# Side-chain replacements in a nanobody against an MPN domain-containing protein

Target, an MPN domain-containing protein: MAFTSTQAARDWLKLKMAGLEREEFIVLYLNQQNQLIAHETLFTGTINSTEVHPREVVKRALYFNAAAVIIAHNHPSGDPTPSQADKTITLRLMQALALVDIHLLDHLVVGGMEIVSFAERGWL

Starting nanobody binder, numbered sequentially along its chain: QVQLQESGGGLVQAGGSLRLSCAASAALSEFEVFGWYRQAPGKERAAAAAANSGGRTKAADSVKGRFTISRDNAKNTVYLQMNSLKPEDTAVYYCAAIYEDSSQGLYWGQGTQVTVSS

Backbone model:
Amino acid sequence: MAFTSTQAARDWLKLKMAGLEREEFIVLYLNQQNQLIAHETLFTGTINSTEVHPREVVKRALYFNAAAVIIAHNHPSGDPTPSQADKTITLRLMQALALVDIHLLDHLVVGGMEIVSFAERGWL
Amino acid sequence: QVQLQESGGGLVQAGGSLRLSCAASAALSEFEVFGWYRQAPGKERAAAAAANSGGRTKAADSVKGRFTISRDNAKNTVYLQMNSLKPEDTAVYYCAAIYEDSSQGLYWGQGTQVTVSS
Repeated sequence: MAFTSTQAARDWLKLKMAGLEREEFIVLYLNQQNQLIAHETLFTGTINSTEVHPREVVKRALYFNAAAVIIAHNHPSGDPTPSQADKTITLRLMQALALVDIHLLDHLVVGGMEIVSFAERGWL
Repeated sequence: QVQLQESGGGLVQAGGSLRLSCAASAALSEFEVFGWYRQAPGKERAAAAAANSGGRTKAADSVKGRFTISRDNAKNTVYLQMNSLKPEDTAVYYCAAIYEDSSQGLYWGQGTQVTVSS
């Protein structure tokens, strides 16, 4: 899968996350050609700045030799509107990954069959 | 290689019903999730409905209550029942799936045209 904030990533995430009954935080690890290397669910349950650990995201991204990542999580309520906590953690992760030369390409919030993209909104 | 094949598209009058089929080349239990997507002329492809292996389903707000995704495991087939069709439902409909925990992305069918006349 060769993509950044493309339709392919969105289609995959909509389908992947459509059946989830709880919040999950997924990281897509991409190579220098923006091809998918791997994906992982790193955190589950309530997603906020104190529960998402940048150290773990950086550690896993380095393990896969990722050049870039896309992060995603779902709102089981069906409302894809990002919370303030979502915005805060996105900035923290972007800064942490940038220190090790890994590009955070997007944060996608999935609610029902809809996605809100941080990159499309200009928040990244 | 996993293959998906849609059928059942066609021309139908507004208010009518149509059932799309998606035949899979492997047992449905080998897929994590199935979905139906559609692309109307001049628009981005959009997700319409999805079903996971546990039986949980979701539908987009624009089709909620009108479209129902279902499956027949014995026939390795996933269905999209479309009721109360409107001209704005005119689109090419694609079946898509995630096979096991594959990093290959989505498997896609070729698409089937649905045209709803007023």

All structures and outcomes here are a model's predictions, plausible but not verified by measurement.

## A96L

Q: What happens when binder A96, at the base of CDR3, becomes leucine?

A: The predicted effect is strongly negative, so the starting design remains the running best. Both side chains only graze target L15. Meanwhile, binder Y37 and L106 lose their packing against L15, and binder D101 loses its salt bridge to target K16. The extra bulk probably disturbs its neighbors.

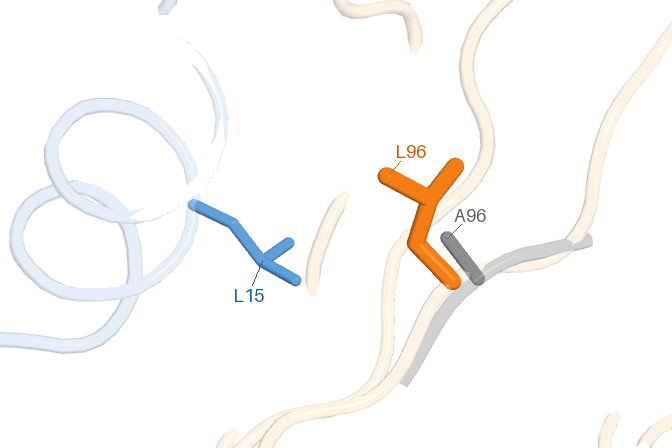
A96L beside target L15, with the old side chain gray, the new one orange and the target blue. The close-ups each come from a single predicted structure, whose polar contacts are dashed; the text follows the consensus of the predictions, so the two can differ.

## Q104L and G105T

Q: How does the binder fare with Q104L and G105T in CDR3?

A: This variant is predicted to bind more tightly and becomes the running best. Binder Q104 has no stable partner, whereas L104 nestles against target F3, W12, L28 and L36. Binder T105, like the glycine, only brushes the target. Binder D101 gains a backbone hydrogen bond to target H39, while binder Y37 and A60 let go of target L15 and M113, respectively. Leucine covering a hydrophobic patch is the likeliest explanation, though neither replacement is tested alone.

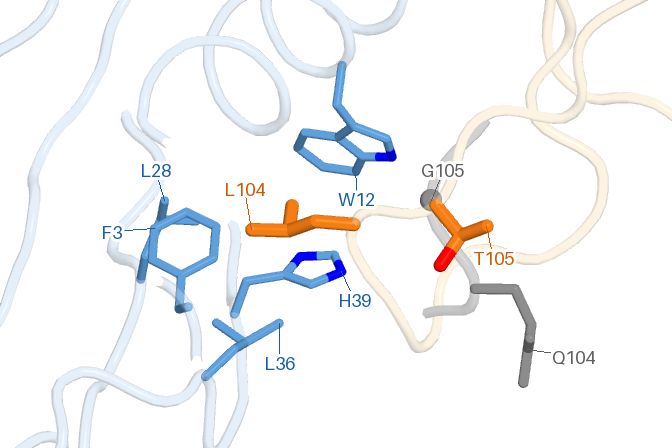
Q104L and G105T near target F3, W12, L28, L36 and H39, with the old binder laid onto the new pose.

## K58V

Q: What does trading lysine for valine do at binder position 58 in CDR2?

A: It is predicted to boost binding, and V58 joins the running best. Valine keeps the lysine's contacts with target A18 and M113 and adds G112. Binder Y37 and A60 recover their packing, although binder D101 loses its bonds to target K16 and H39. A compact, uncharged side chain seems to suit this largely nonpolar spot.

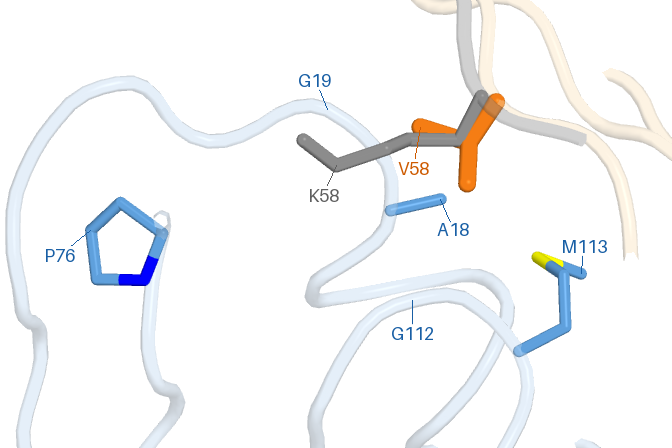
K58V among target A18, G19, P76, G112 and M113.

## A97R and S102T

Q: What follows from A97R and S102T in the binder's CDR3?

A: Predicted binding is about the same, and neither is kept. Binder R97, like the alanine, scarcely reaches target L15, and binder T102 lacks the serine's backbone hydrogen bond to target H39. Binder E32 also loses its packing and salt bridge with target K16, and binder W108 leaves target D11. The contacts do not explain why these losses are tolerated.

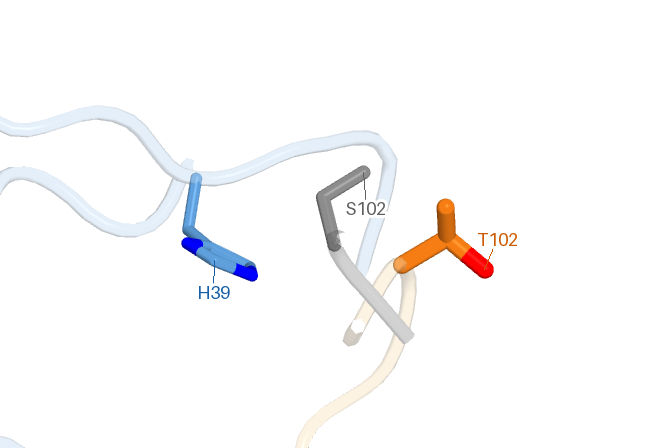
S102T beside target H39, with the old binder laid onto the new pose.

## G35N and A50V

Q: How does the binder respond to G35N in CDR1 with A50V in CDR2?

A: There is a large predicted loss, and the running best stands. Beforehand, binder G35 lies at the edge of target L15 and binder A50 rests on target M113. The variant cannot be placed reliably on the target, so its contacts are unknown. One or both positions may lack room for a larger residue.

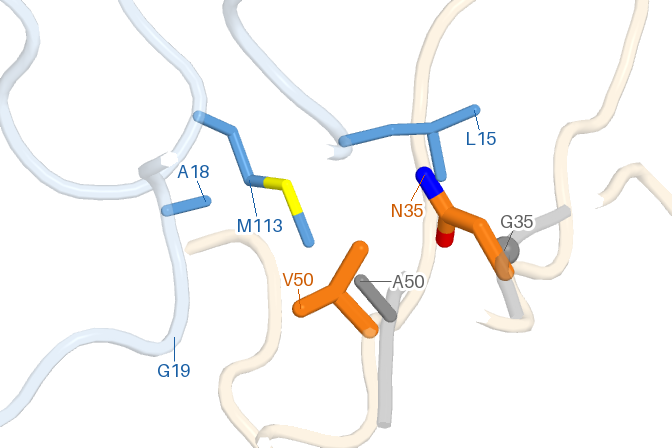
A50V and G35N with target L15, A18, G19 and M113.

## G35F and V58I

Q: What if the binder takes G35F in CDR1 and V58I in CDR2?

A: The pair is computed to be highly unfavorable and is dropped. The binder shifts, with F35 skimming target A8, D11 and W12, and binder I58 exchanging target A18 and G112 for L15 while keeping M113. New contacts form elsewhere, but binder Y37 loses target L15 and its hydrogen bond to the D11 backbone, and binder E32 stops packing against target K16. Both variants that enlarge G35 fare badly, suggesting a need for glycine, though neither isolates it.

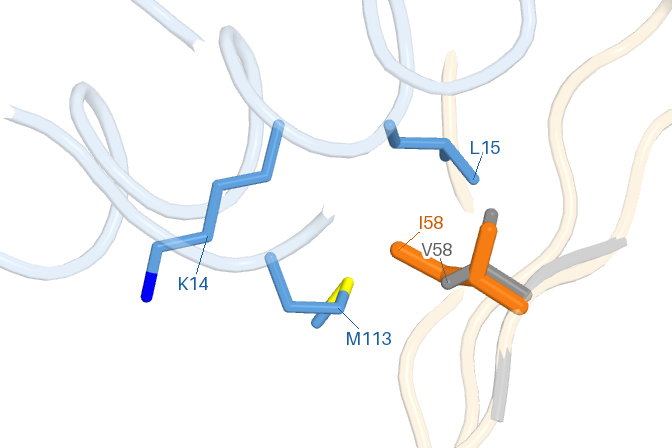
V58I near target K14, L15 and M113, with the old binder laid onto the new pose.

## N52S, I98V and L106I

Q: What comes of binder N52S in CDR2 with I98V and L106I in CDR3?

A: This variant is predicted to bind more weakly and is set aside. Binder S52 loses the asparagine's hydrogen bond to the backbone of target G19, and binder R56 stops packing there. Binder V98 holds target W12 and L15 but no longer reaches K16, while binder I106 keeps the leucine's partners. Shortening position 52 or 98 plausibly accounts for the cost.

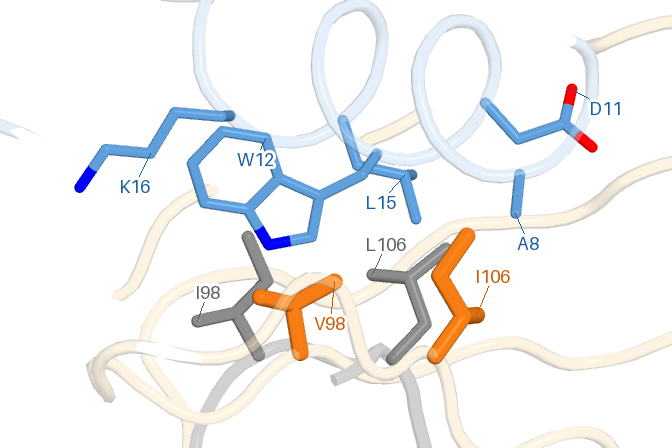
L106I and I98V with target A8, D11, W12, L15 and K16.

## S102N and L106F

Q: How do S102N and L106F in CDR3 affect the binder?

A: They are predicted to diminish binding sharply, leaving the running best unchanged. Binder N102 retains the backbone hydrogen bond to target H39, and binder F106 still lies against target D11, W12 and L15. Binder Y37, however, loses target L15. The ring may crowd this region, but the contacts explain little of so large a drop.

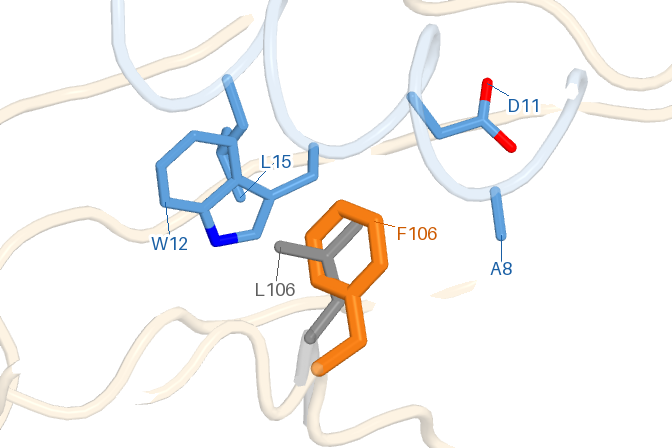
L106F against target A8, D11, W12 and L15.

## I98V, S103G and L106I

Q: What happens with I98V, S103G and L106I, all in the binder's CDR3?

A: The predicted effect is negative, and none is kept. Binder G103 makes a backbone hydrogen bond to target W12, which the serine only grazes, and binder I106 preserves the leucine's contacts. Binder V98 again falls short of target K16. The repetition suggests that isoleucine's extra carbon matters at 98, although I98V never appears alone.

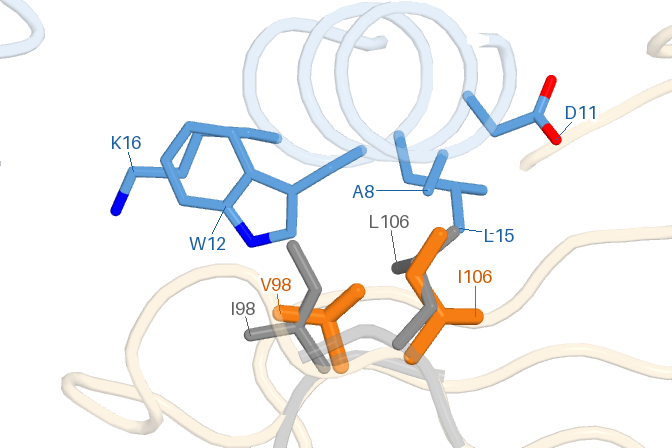
L106I and I98V beside target A8, D11, W12, L15 and K16.

## R56K

Q: What is the effect of swapping binder R56 in CDR2 for lysine?

A: It is computed to be roughly neutral, so the running best keeps arginine. Both residues lie against target G19 and E21. Lysine gives up a hydrogen bond to the G19 backbone and forms a salt bridge with E21, apparently an even trade.

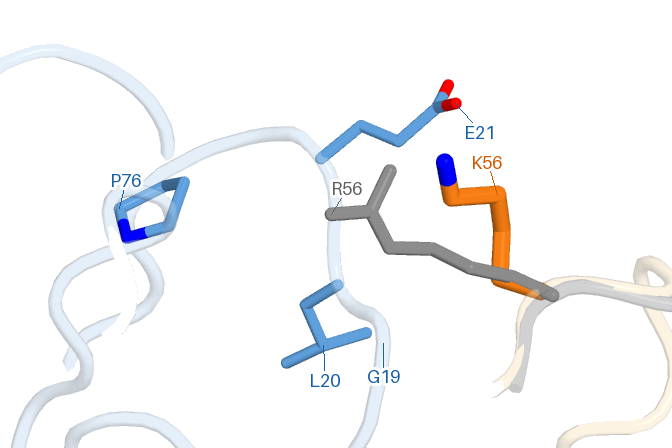
R56K with target G19, L20, E21 and P76.

## L104M and L106W

Q: How does the binder fare with L104M and L106W in CDR3?

A: It is predicted to bind far more weakly, and both leucines stay. Binder M104 adds target H39 to W12 and L36, and binder W106 adds target F3. Yet binder A60 and W108 lose target M113 and D11, respectively, and binder D61 comes near the like-charged target E114. The bulky tryptophan may gain its reach by unsettling the rest of the interface.

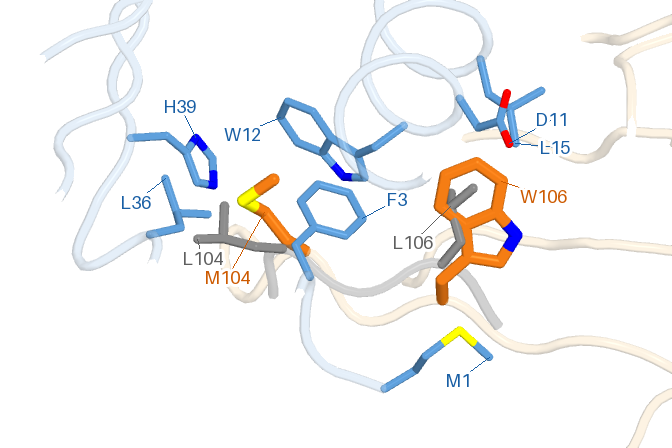
L104M and L106W among target F3, D11, W12, L15, L36 and H39.

## N52T, V58R and L104G

Q: What results from binder N52T and V58R in CDR2 plus L104G in CDR3?

A: The result is a predicted loss, and the variant is dropped. Binder T52 touches target G19 without the former hydrogen bond. Binder R58 bonds to the backbone of target P76 but leaves A18 and M113. Binder G104 trades packing on target W12 and L36 for a backbone hydrogen bond to W12. Binder R56 and L106 lose some packing too. The new polar bonds seem not to repay the lost nonpolar contact.

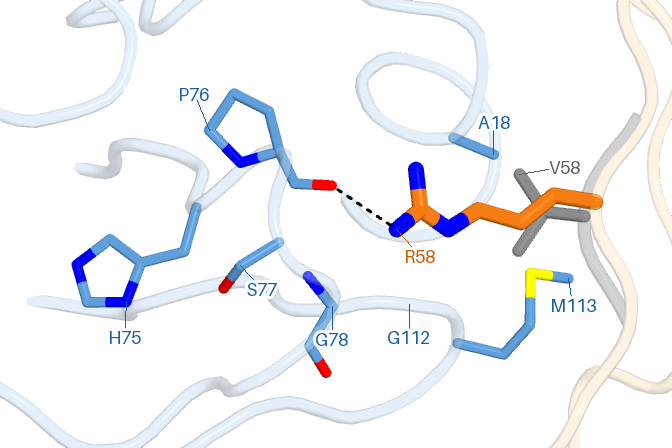
V58R near target A18, P76, G112 and M113.

## S103F, L104Y and L106Y

Q: What do the aromatic replacements S103F, L104Y and L106Y do in the binder's CDR3?

A: Their predicted effect is strongly negative, and the running best holds. Binder F103 spreads over target L36 through H39, and binder Y104 hydrogen-bonds to the backbone of target L36 and I37. However, binder Y104, Y106 and A50 lose target W12, L15 and M113, respectively. Those hydrophobic partners may matter more than the added contacts.

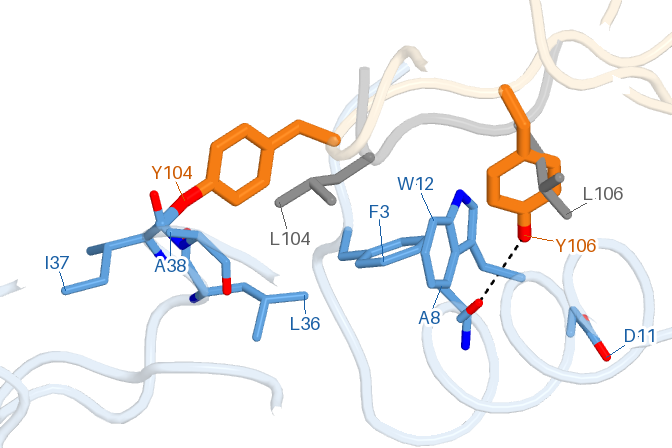
L104Y and L106Y with target F3, D11, W12, L36, I37 and A38.

## R56K and S103N

Q: What if binder R56K in CDR2 is paired with S103N in CDR3?

A: Predicted binding hardly changes, and neither is adopted. Binder K56 again forms a salt bridge with target E21, this time leaving G19 altogether. Binder N103 settles against target L36, whereas the serine only skims W12 and H39. The gains and losses appear to balance.

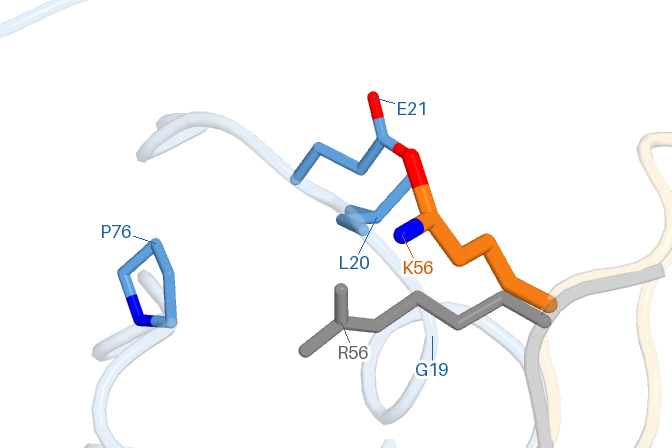
R56K beside target G19, L20, E21 and P76.

## V33A, R56K and L106I

Q: How does the binder respond to V33A in CDR1, R56K in CDR2 and L106I in CDR3?

A: There is a predicted gain, and all three enter the running best. Binder A33 still contacts target L15, binder K56 pairs with target E21, and binder I106 keeps target D11 and W12 while releasing L15. Binder D101 regains its backbone hydrogen bond to target H39. Since R56K alone is neutral, less crowding around L15 may be the benefit. L106I also appears in losing variants, however, and no single replacement can be credited.

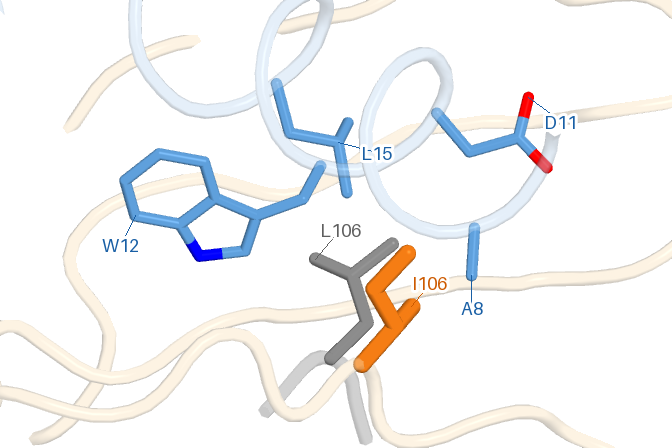
L106I against target A8, D11, W12 and L15.

## V58L, A97R and L104F

Q: What comes of binder V58L in CDR2 with A97R and L104F in CDR3?

A: The combination is computed to be very unfavorable and is not kept. Binder L58 and R97 have the same partners as their predecessors. Binder F104 holds target W12 and L36 but loses F3 and L28, and binder I98 loses target W12. A flat ring probably fits this patch less well than branched leucine, though the other replacements may contribute.

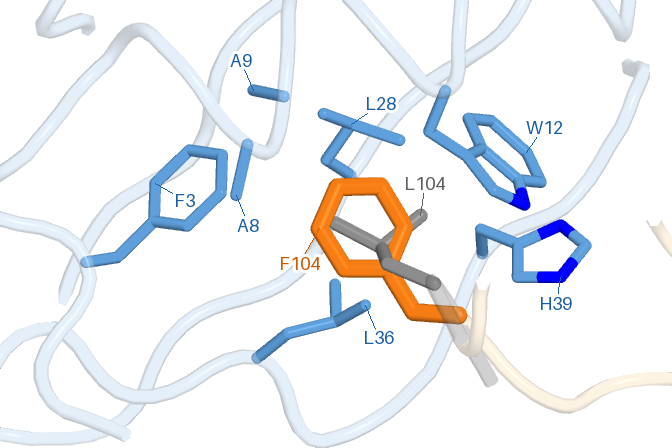
L104F among target F3, W12, L28, L36 and H39.

## What this target wants from a binder

The overall best design carries V33A, R56K, K58V, Q104L, G105T and L106I. Its interface is modelled with confidence, and it is predicted to bind far more tightly than the starting nanobody.

Its sequence: QVQLQESGGGLVQAGGSLRLSCAASAALSEFEAFGWYRQAPGKERAAAAAANSGGKTVAADSVKGRFTISRDNAKNTVYLQMNSLKPEDTAVYYCAAIYEDSSLTIYWGQGTQVTVSS

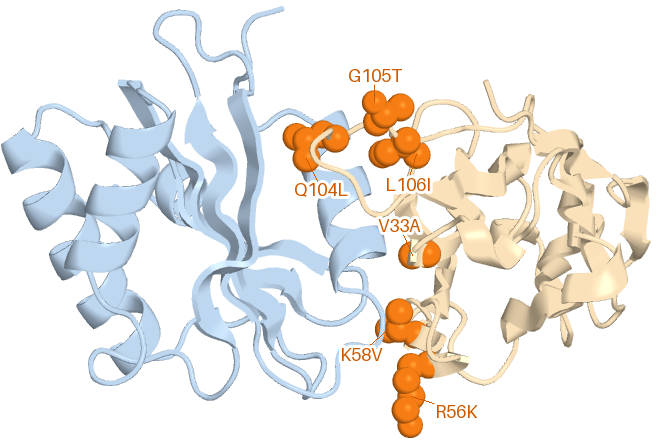
The whole final complex, with the target pale blue, the binder pale orange and side chains that differ from the start as orange spheres.

The predictions favor modestly sized aliphatic side chains on the target's nonpolar surfaces. Binder L104 covers target F3, W12, L28 and L36. Binder A33, I98 and I106 line the target helix bearing W12 and L15, with I98 long enough to reach target K16. Binder V58, A47, A50 and A60 gather around target M113.

Polar contacts border these patches. Binder framework residues Y37, R45 and W108 hold target D11 through a hydrogen bond, a salt bridge and packing. Acidic binder E32 pairs with target K16, and either lysine or arginine at binder position 56 suits target E21. Binder N52 hydrogen-bonds to the backbone of target A18, while binder D101 and S103 make backbone hydrogen bonds to target H39.

The predictions disfavor leucine at binder position 96. On the less direct evidence of combined replacements, they also disfavor enlarging binder G35, A50 or V58, shortening N52 or I98, giving up L104, and placing an aromatic ring at 106. Overall, they favor a close fit that preserves neighboring contacts over extra bulk.